The target is a STAS domain-containing protein from Nonomuraea, possibly a single domain of it, and the binder is a nanobody.

Target sequence: MNVQERLLYQDQQLTVLMATGPAAPGVPAVTLIGEIDASNSPALATTLAGCRSQGTYIVVDTGSLSFIDVSGLRVLVMPTLPPSQRWIRLHNVTPYQRRLLRMMGWFYQPRVRHVPLQG

Starting nanobody: EVQLVESGGGVVQPGGSLRLSCAASGFTLPWNIMYWYRQAAGIERELIATIKNRGKTEYVDSVKGRFTISRDNSENTMYLQMNSLRAEDTGLYYCARKIPFYQGTYYWGQGTLVTVSS

The site spans target strand residues, including E5, T15, L17, I33, V59 and D61, along with nearby loops and the N-terminus. All structures and binding outcomes here are computed, and none is measured. Each mutant is built on and compared with the working design, the best one so far.

## Mutant 1

If T28->V and R97->G are introduced together, what happens to binding?

Result: Predicted binding decreases sharply. In the starting design, T28 in CDR1 only grazes target E5, while R97 in CDR3 forms a salt bridge with it. The mutant cannot be placed reliably. Losing the bridge is a plausible cause, but this pair does not separate the edits.

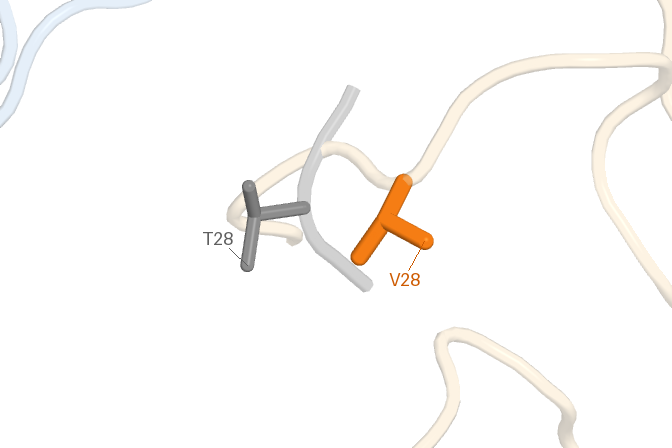
T28->V is overlaid on the earlier pose, old side chain gray and new orange, with no target residue (blue in other close-ups) near enough to draw. Here and below, any dashes link polar atoms that lie close in one sampled model; the text goes by what most predictions agree on, which may be fewer bonds.

## Mutant 2

Is F27->R affinity-enhancing, affinity-reducing or neutral?

Result: Strongly affinity-reducing in the prediction. F27 in CDR1 hardly meets target E5, so contacts do not explain why the mutant lacks a dependable pose. The ring may support the loop's shape.

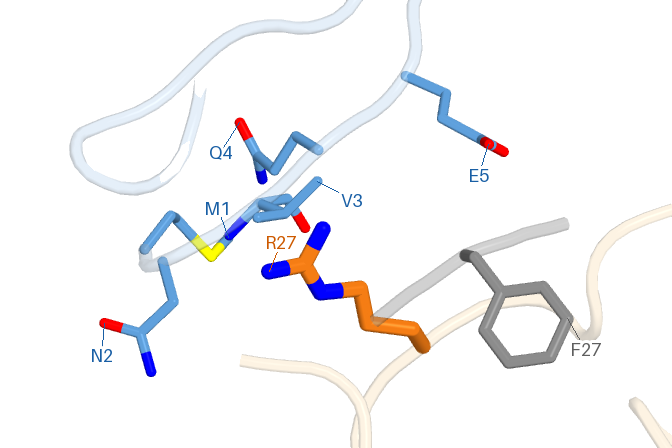
F27->R is overlaid on the earlier pose beside target M1 through E5.

## Mutant 3

Should you expect W31->Y to boost binding?

Result: No, expect a decline. W31 in CDR1 lies against target R6, L7 and L17, and with tyrosine the binding geometry is uncertain. The smaller ring probably covers these leucines less well.

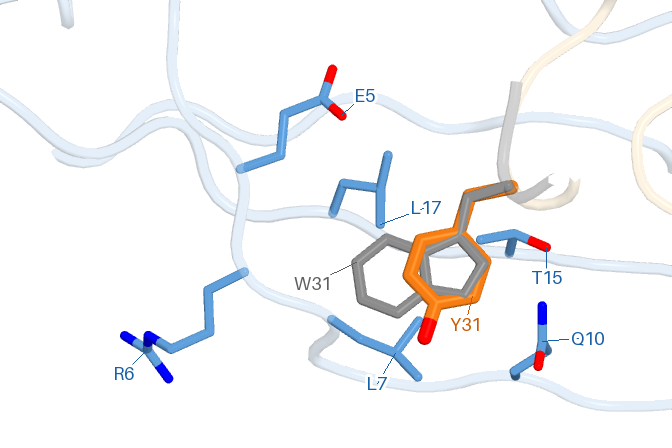
W31->Y is shown near target R6, L7, T15 and L17.

## Mutant 4

What does R54->Y do to the strength of the complex?

Result: It is predicted to strengthen it. R54 in CDR2 rests on target Q12, whereas tyrosine lies against Q13, G34 and E35 and hydrogen-bonds to E35. A ring with a polar tip seems to suit these loops. Binder W31 also gains target T15, while binder N32 loses its hydrogen bond to target E5. The edit is carried forward.

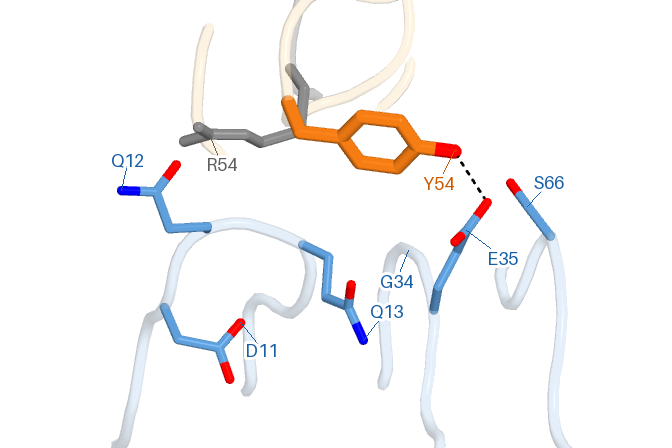
R54->Y is shown with target Q12, Q13, G34 and E35.

## Mutant 5

What consequence does F101->I have for binding?

Result: Modelled binding becomes much weaker. F101 in CDR3 sits against target A29, V30, V59, D61, H91 and V115, with a backbone hydrogen bond to D61. Isoleucine yields no convincing complex, suggesting that this largely nonpolar patch needs the ring's shape as well as its hydrophobicity.

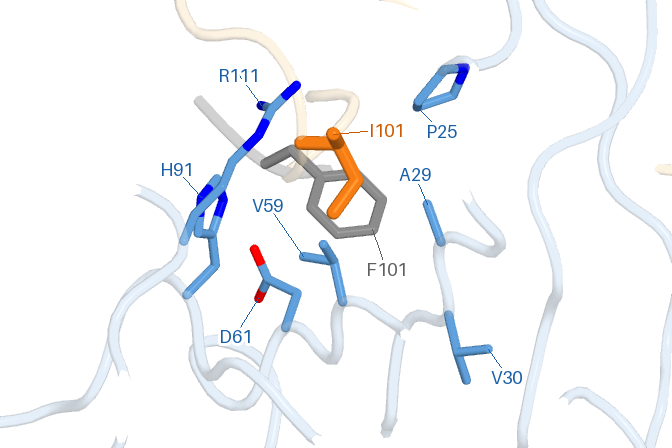
F101->I is shown among target A29, V30, V59, D61 and H91.

## Mutant 6

Does Y107->W strengthen the binder's hold on the target?

Result: Yes, predicted binding strengthens. Y107 in CDR3 contacts target M1 and hydrogen-bonds to its backbone. Tryptophan gives up that bond but reaches both M1 and V3 on the target, which may compensate. Backbone hydrogen bonds shift too: binder Q103 gains one to target N92, and binder V2 loses one to target N2. Binder F101 slips off target V30. This becomes the working design.

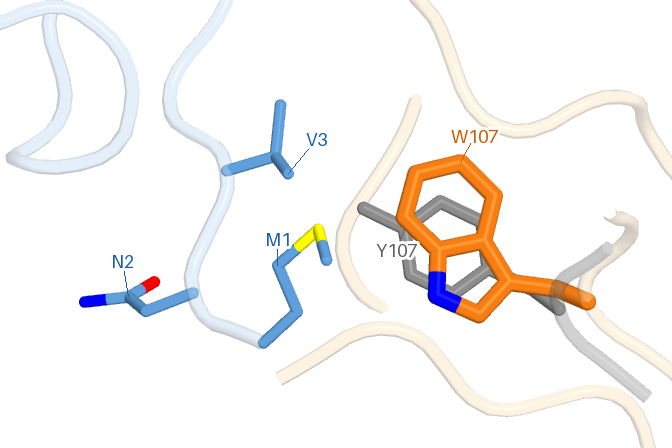
Y107->W is shown beside target M1, N2 and V3.

## Mutant 7

If I33->T is introduced into the binder, what happens to binding?

Result: Computed binding falls steeply. Binder I33 in CDR1 presses against the target's own I33, which threonine scarcely reaches. Although binder F101 regains target V30, a smaller, polar side chain appears poorly suited to this hydrophobic contact.

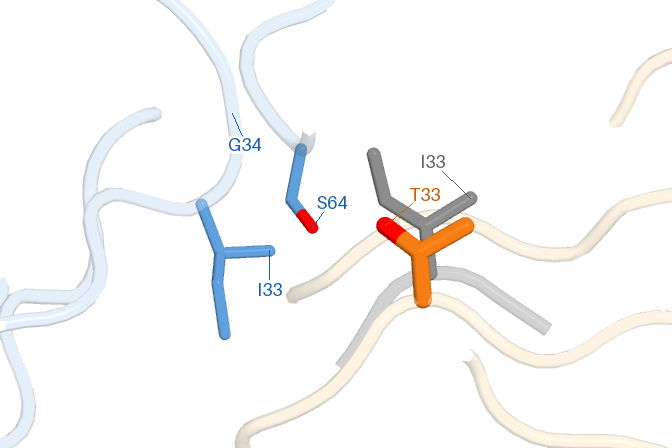
Binder I33->T is shown facing target I33, G34 and S64.

## Mutant 8

Is the binder's I33->L edit affinity-enhancing, affinity-reducing or neutral?

Result: It is predicted to be affinity-reducing. Leucine keeps the contact with target I33 and costs less than threonine. Binder F101 regains target V30, but binder Q103 loses its bond to target N92. Side-chain shape probably matters alongside hydrophobicity.

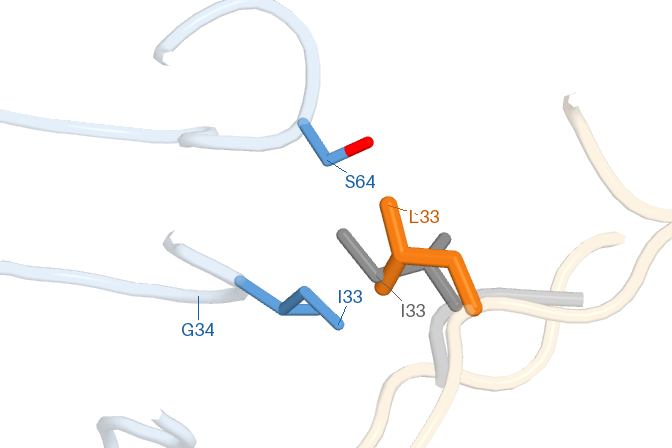
Binder I33->L is shown with target I33, G34 and S64.

## Mutant 9

Should you expect K98->S to boost binding?

Result: No, expect a large decline. K98 in CDR3 hydrogen-bonds to the backbone of target G63. Serine is probably too short to span that gap, and the mutant has no trustworthy placement.

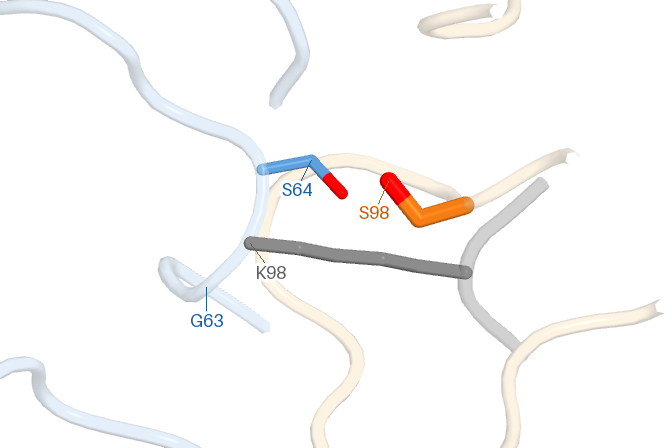
K98->S is overlaid on the earlier pose near target G63 and S64.

## Mutant 10

What do the binder edits I33->V and Y102->F do to the strength of the complex?

Result: They weaken it in the prediction. Valine only brushes target I33 and S64, where isoleucine sits firmly against target I33. In CDR3, position 102 loses its hydroxyl and shifts from target M1 to P116. Either edit could be responsible.

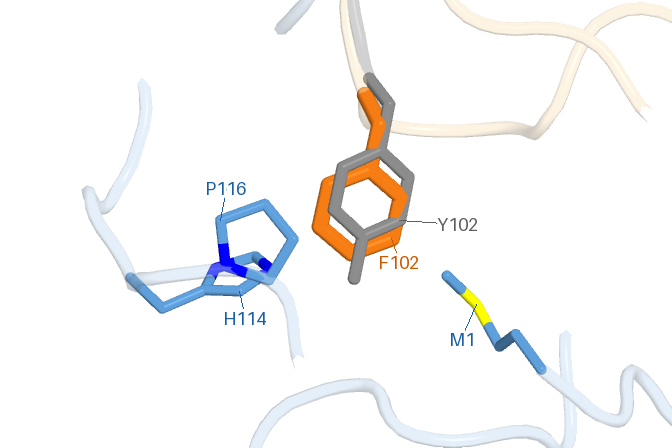
Y102->F is shown with target M1, H114 and P116.

## Mutant 11

What consequence does N53->D have for binding?

Result: Predicted binding becomes far weaker. N53 in CDR2 rests on target I33 and hydrogen-bonds to its backbone and to target T15. Aspartate leaves the pose unresolved, perhaps because it adds a charge and cannot donate hydrogen bonds as the amide does.

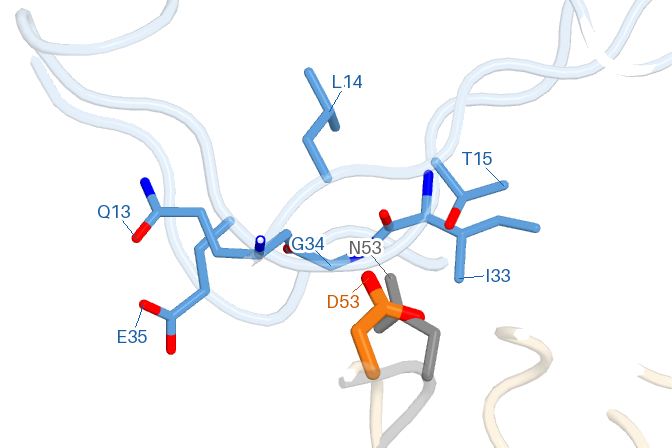
N53->D is overlaid on the earlier pose near target T15, I33 and E35.

## Mutant 12

Does N53->V strengthen the binder's hold on the target?

Result: No, modelled binding gets much weaker. Valine touches target T15 and I33 but makes neither hydrogen bond. Neighboring binder Y54 also leaves target E35 for Q12. Together with the aspartate result, this points to a need for the amide.

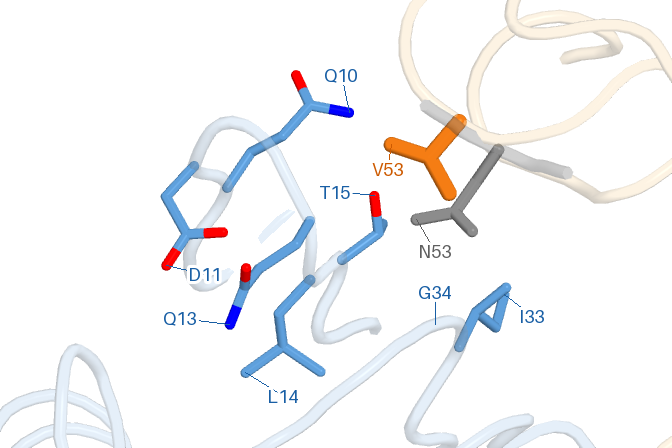
N53->V is shown near target T15, I33 and G34.

## Mutant 13

If N32->F is introduced, what happens to binding?

Result: Predicted binding increases. N32 in CDR1 only skims target E5, L17 and I33, whereas phenylalanine settles against them, apparently filling a partly hydrophobic gap. Binder F101 regains target V30, although binder Q103 loses its bond to target N92 and binder W107 loosens from target V3. The edit joins the working design.

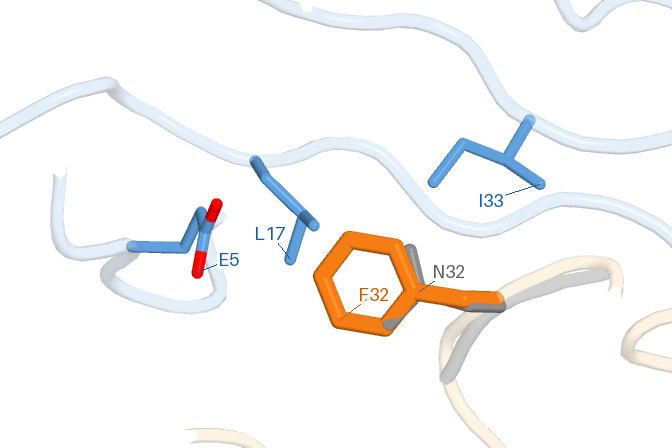
N32->F is shown with target E5, L17 and I33.

## Mutant 14

Is R97->N affinity-enhancing, affinity-reducing or neutral?

Result: Strongly affinity-reducing, as computed. The salt bridge to target E5 disappears, and the shorter, uncharged asparagine finds no lasting contact. This single edit supports the inference that the bridge matters in Mutant 1.

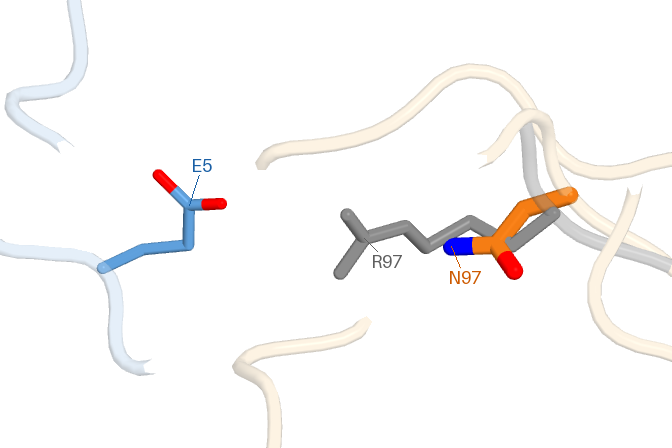
R97->N is shown opposite target E5.

## Mutant 15

Should you expect Y102->S with W107->Y to boost binding?

Result: Yes, a boost is predicted. Binder Y102 leans on target V115 and P116, while serine only grazes N92. Binder W107 by now has little contact with target M1 and V3, and tyrosine restores the hydrogen bond to the M1 backbone. Binder F101 adds target V60. CDR3 may seat better overall, but neither edit can be credited alone. Both are carried forward.

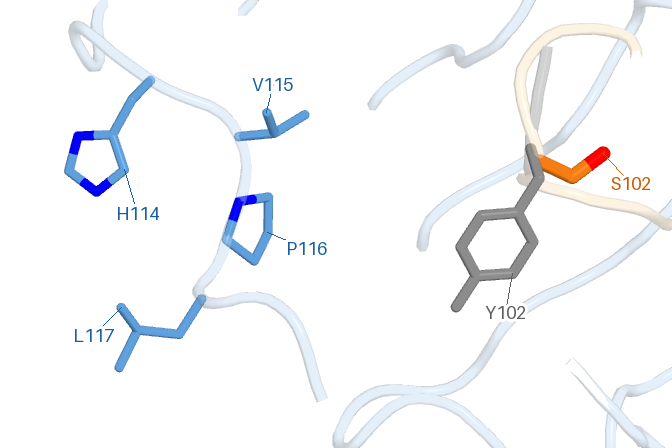
Y102->S is shown near target H114, V115, P116 and L117.

## Mutant 16

What does F101->Y do to the strength of the complex?

Result: It greatly weakens the modelled complex. Tyrosine adds hydrogen bonds to target T31 and the backbone of A29, V30 and T31, and reaches A19, but loses V60 and H91. The new bonds may not repay the cost of burying a hydroxyl and shifting the ring.

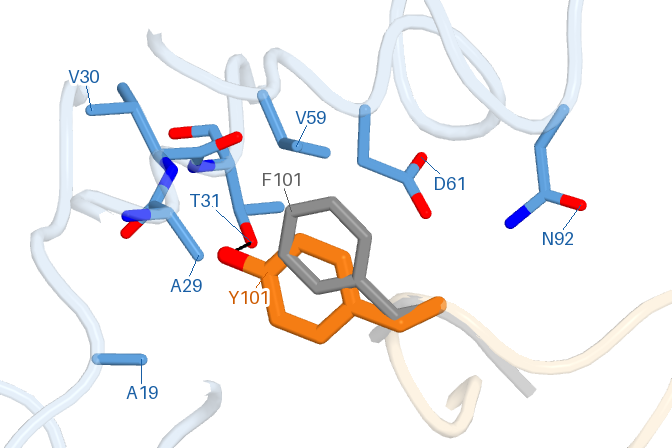
F101->Y is shown among target A19, A29, V30, T31, V59 and D61.

## The resulting design

Mutant 15 is the best overall, with predicted binding far better than the start. It differs from the starting nanobody by N32->F, R54->Y and Y102->S.

Final sequence: EVQLVESGGGVVQPGGSLRLSCAASGFTLPWFIMYWYRQAAGIERELIATIKNYGKTEYVDSVKGRFTISRDNSENTMYLQMNSLRAEDTGLYYCARKIPFSQGTYYWGQGTLVTVSS

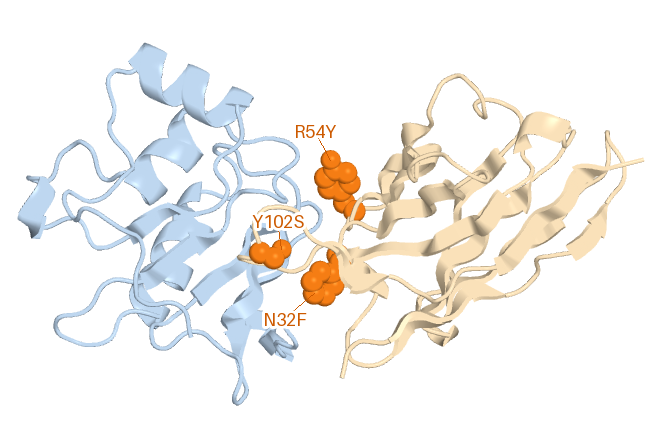
The final complex shows the target in pale blue and the binder in pale orange, with side chains that differ from the start as orange spheres.

## What this target wants

The predictions favor closely fitted hydrophobic side chains over the target's strands: binder W31 and F32 around target L17, isoleucine at 33 against target I33, and F101 on the patch around target V30 and V59. They also favor specific polar partners: binder R97 for target E5, K98 for the target G63 backbone, N53 for target T15 and the I33 backbone, and Y54 for target E35. The preferred aromatic at binder position 107 may depend on context, and serine at 102 is supported only together with Y107.

The predictions argue against shortening the binder's basic residues at 97 and 98, replacing the amide at 53, putting arginine at 27, or shrinking the ring at 31. Even close relatives fare worse at 33 and 101, and at 101 extra hydrogen bonds do not make tyrosine a substitute for phenylalanine.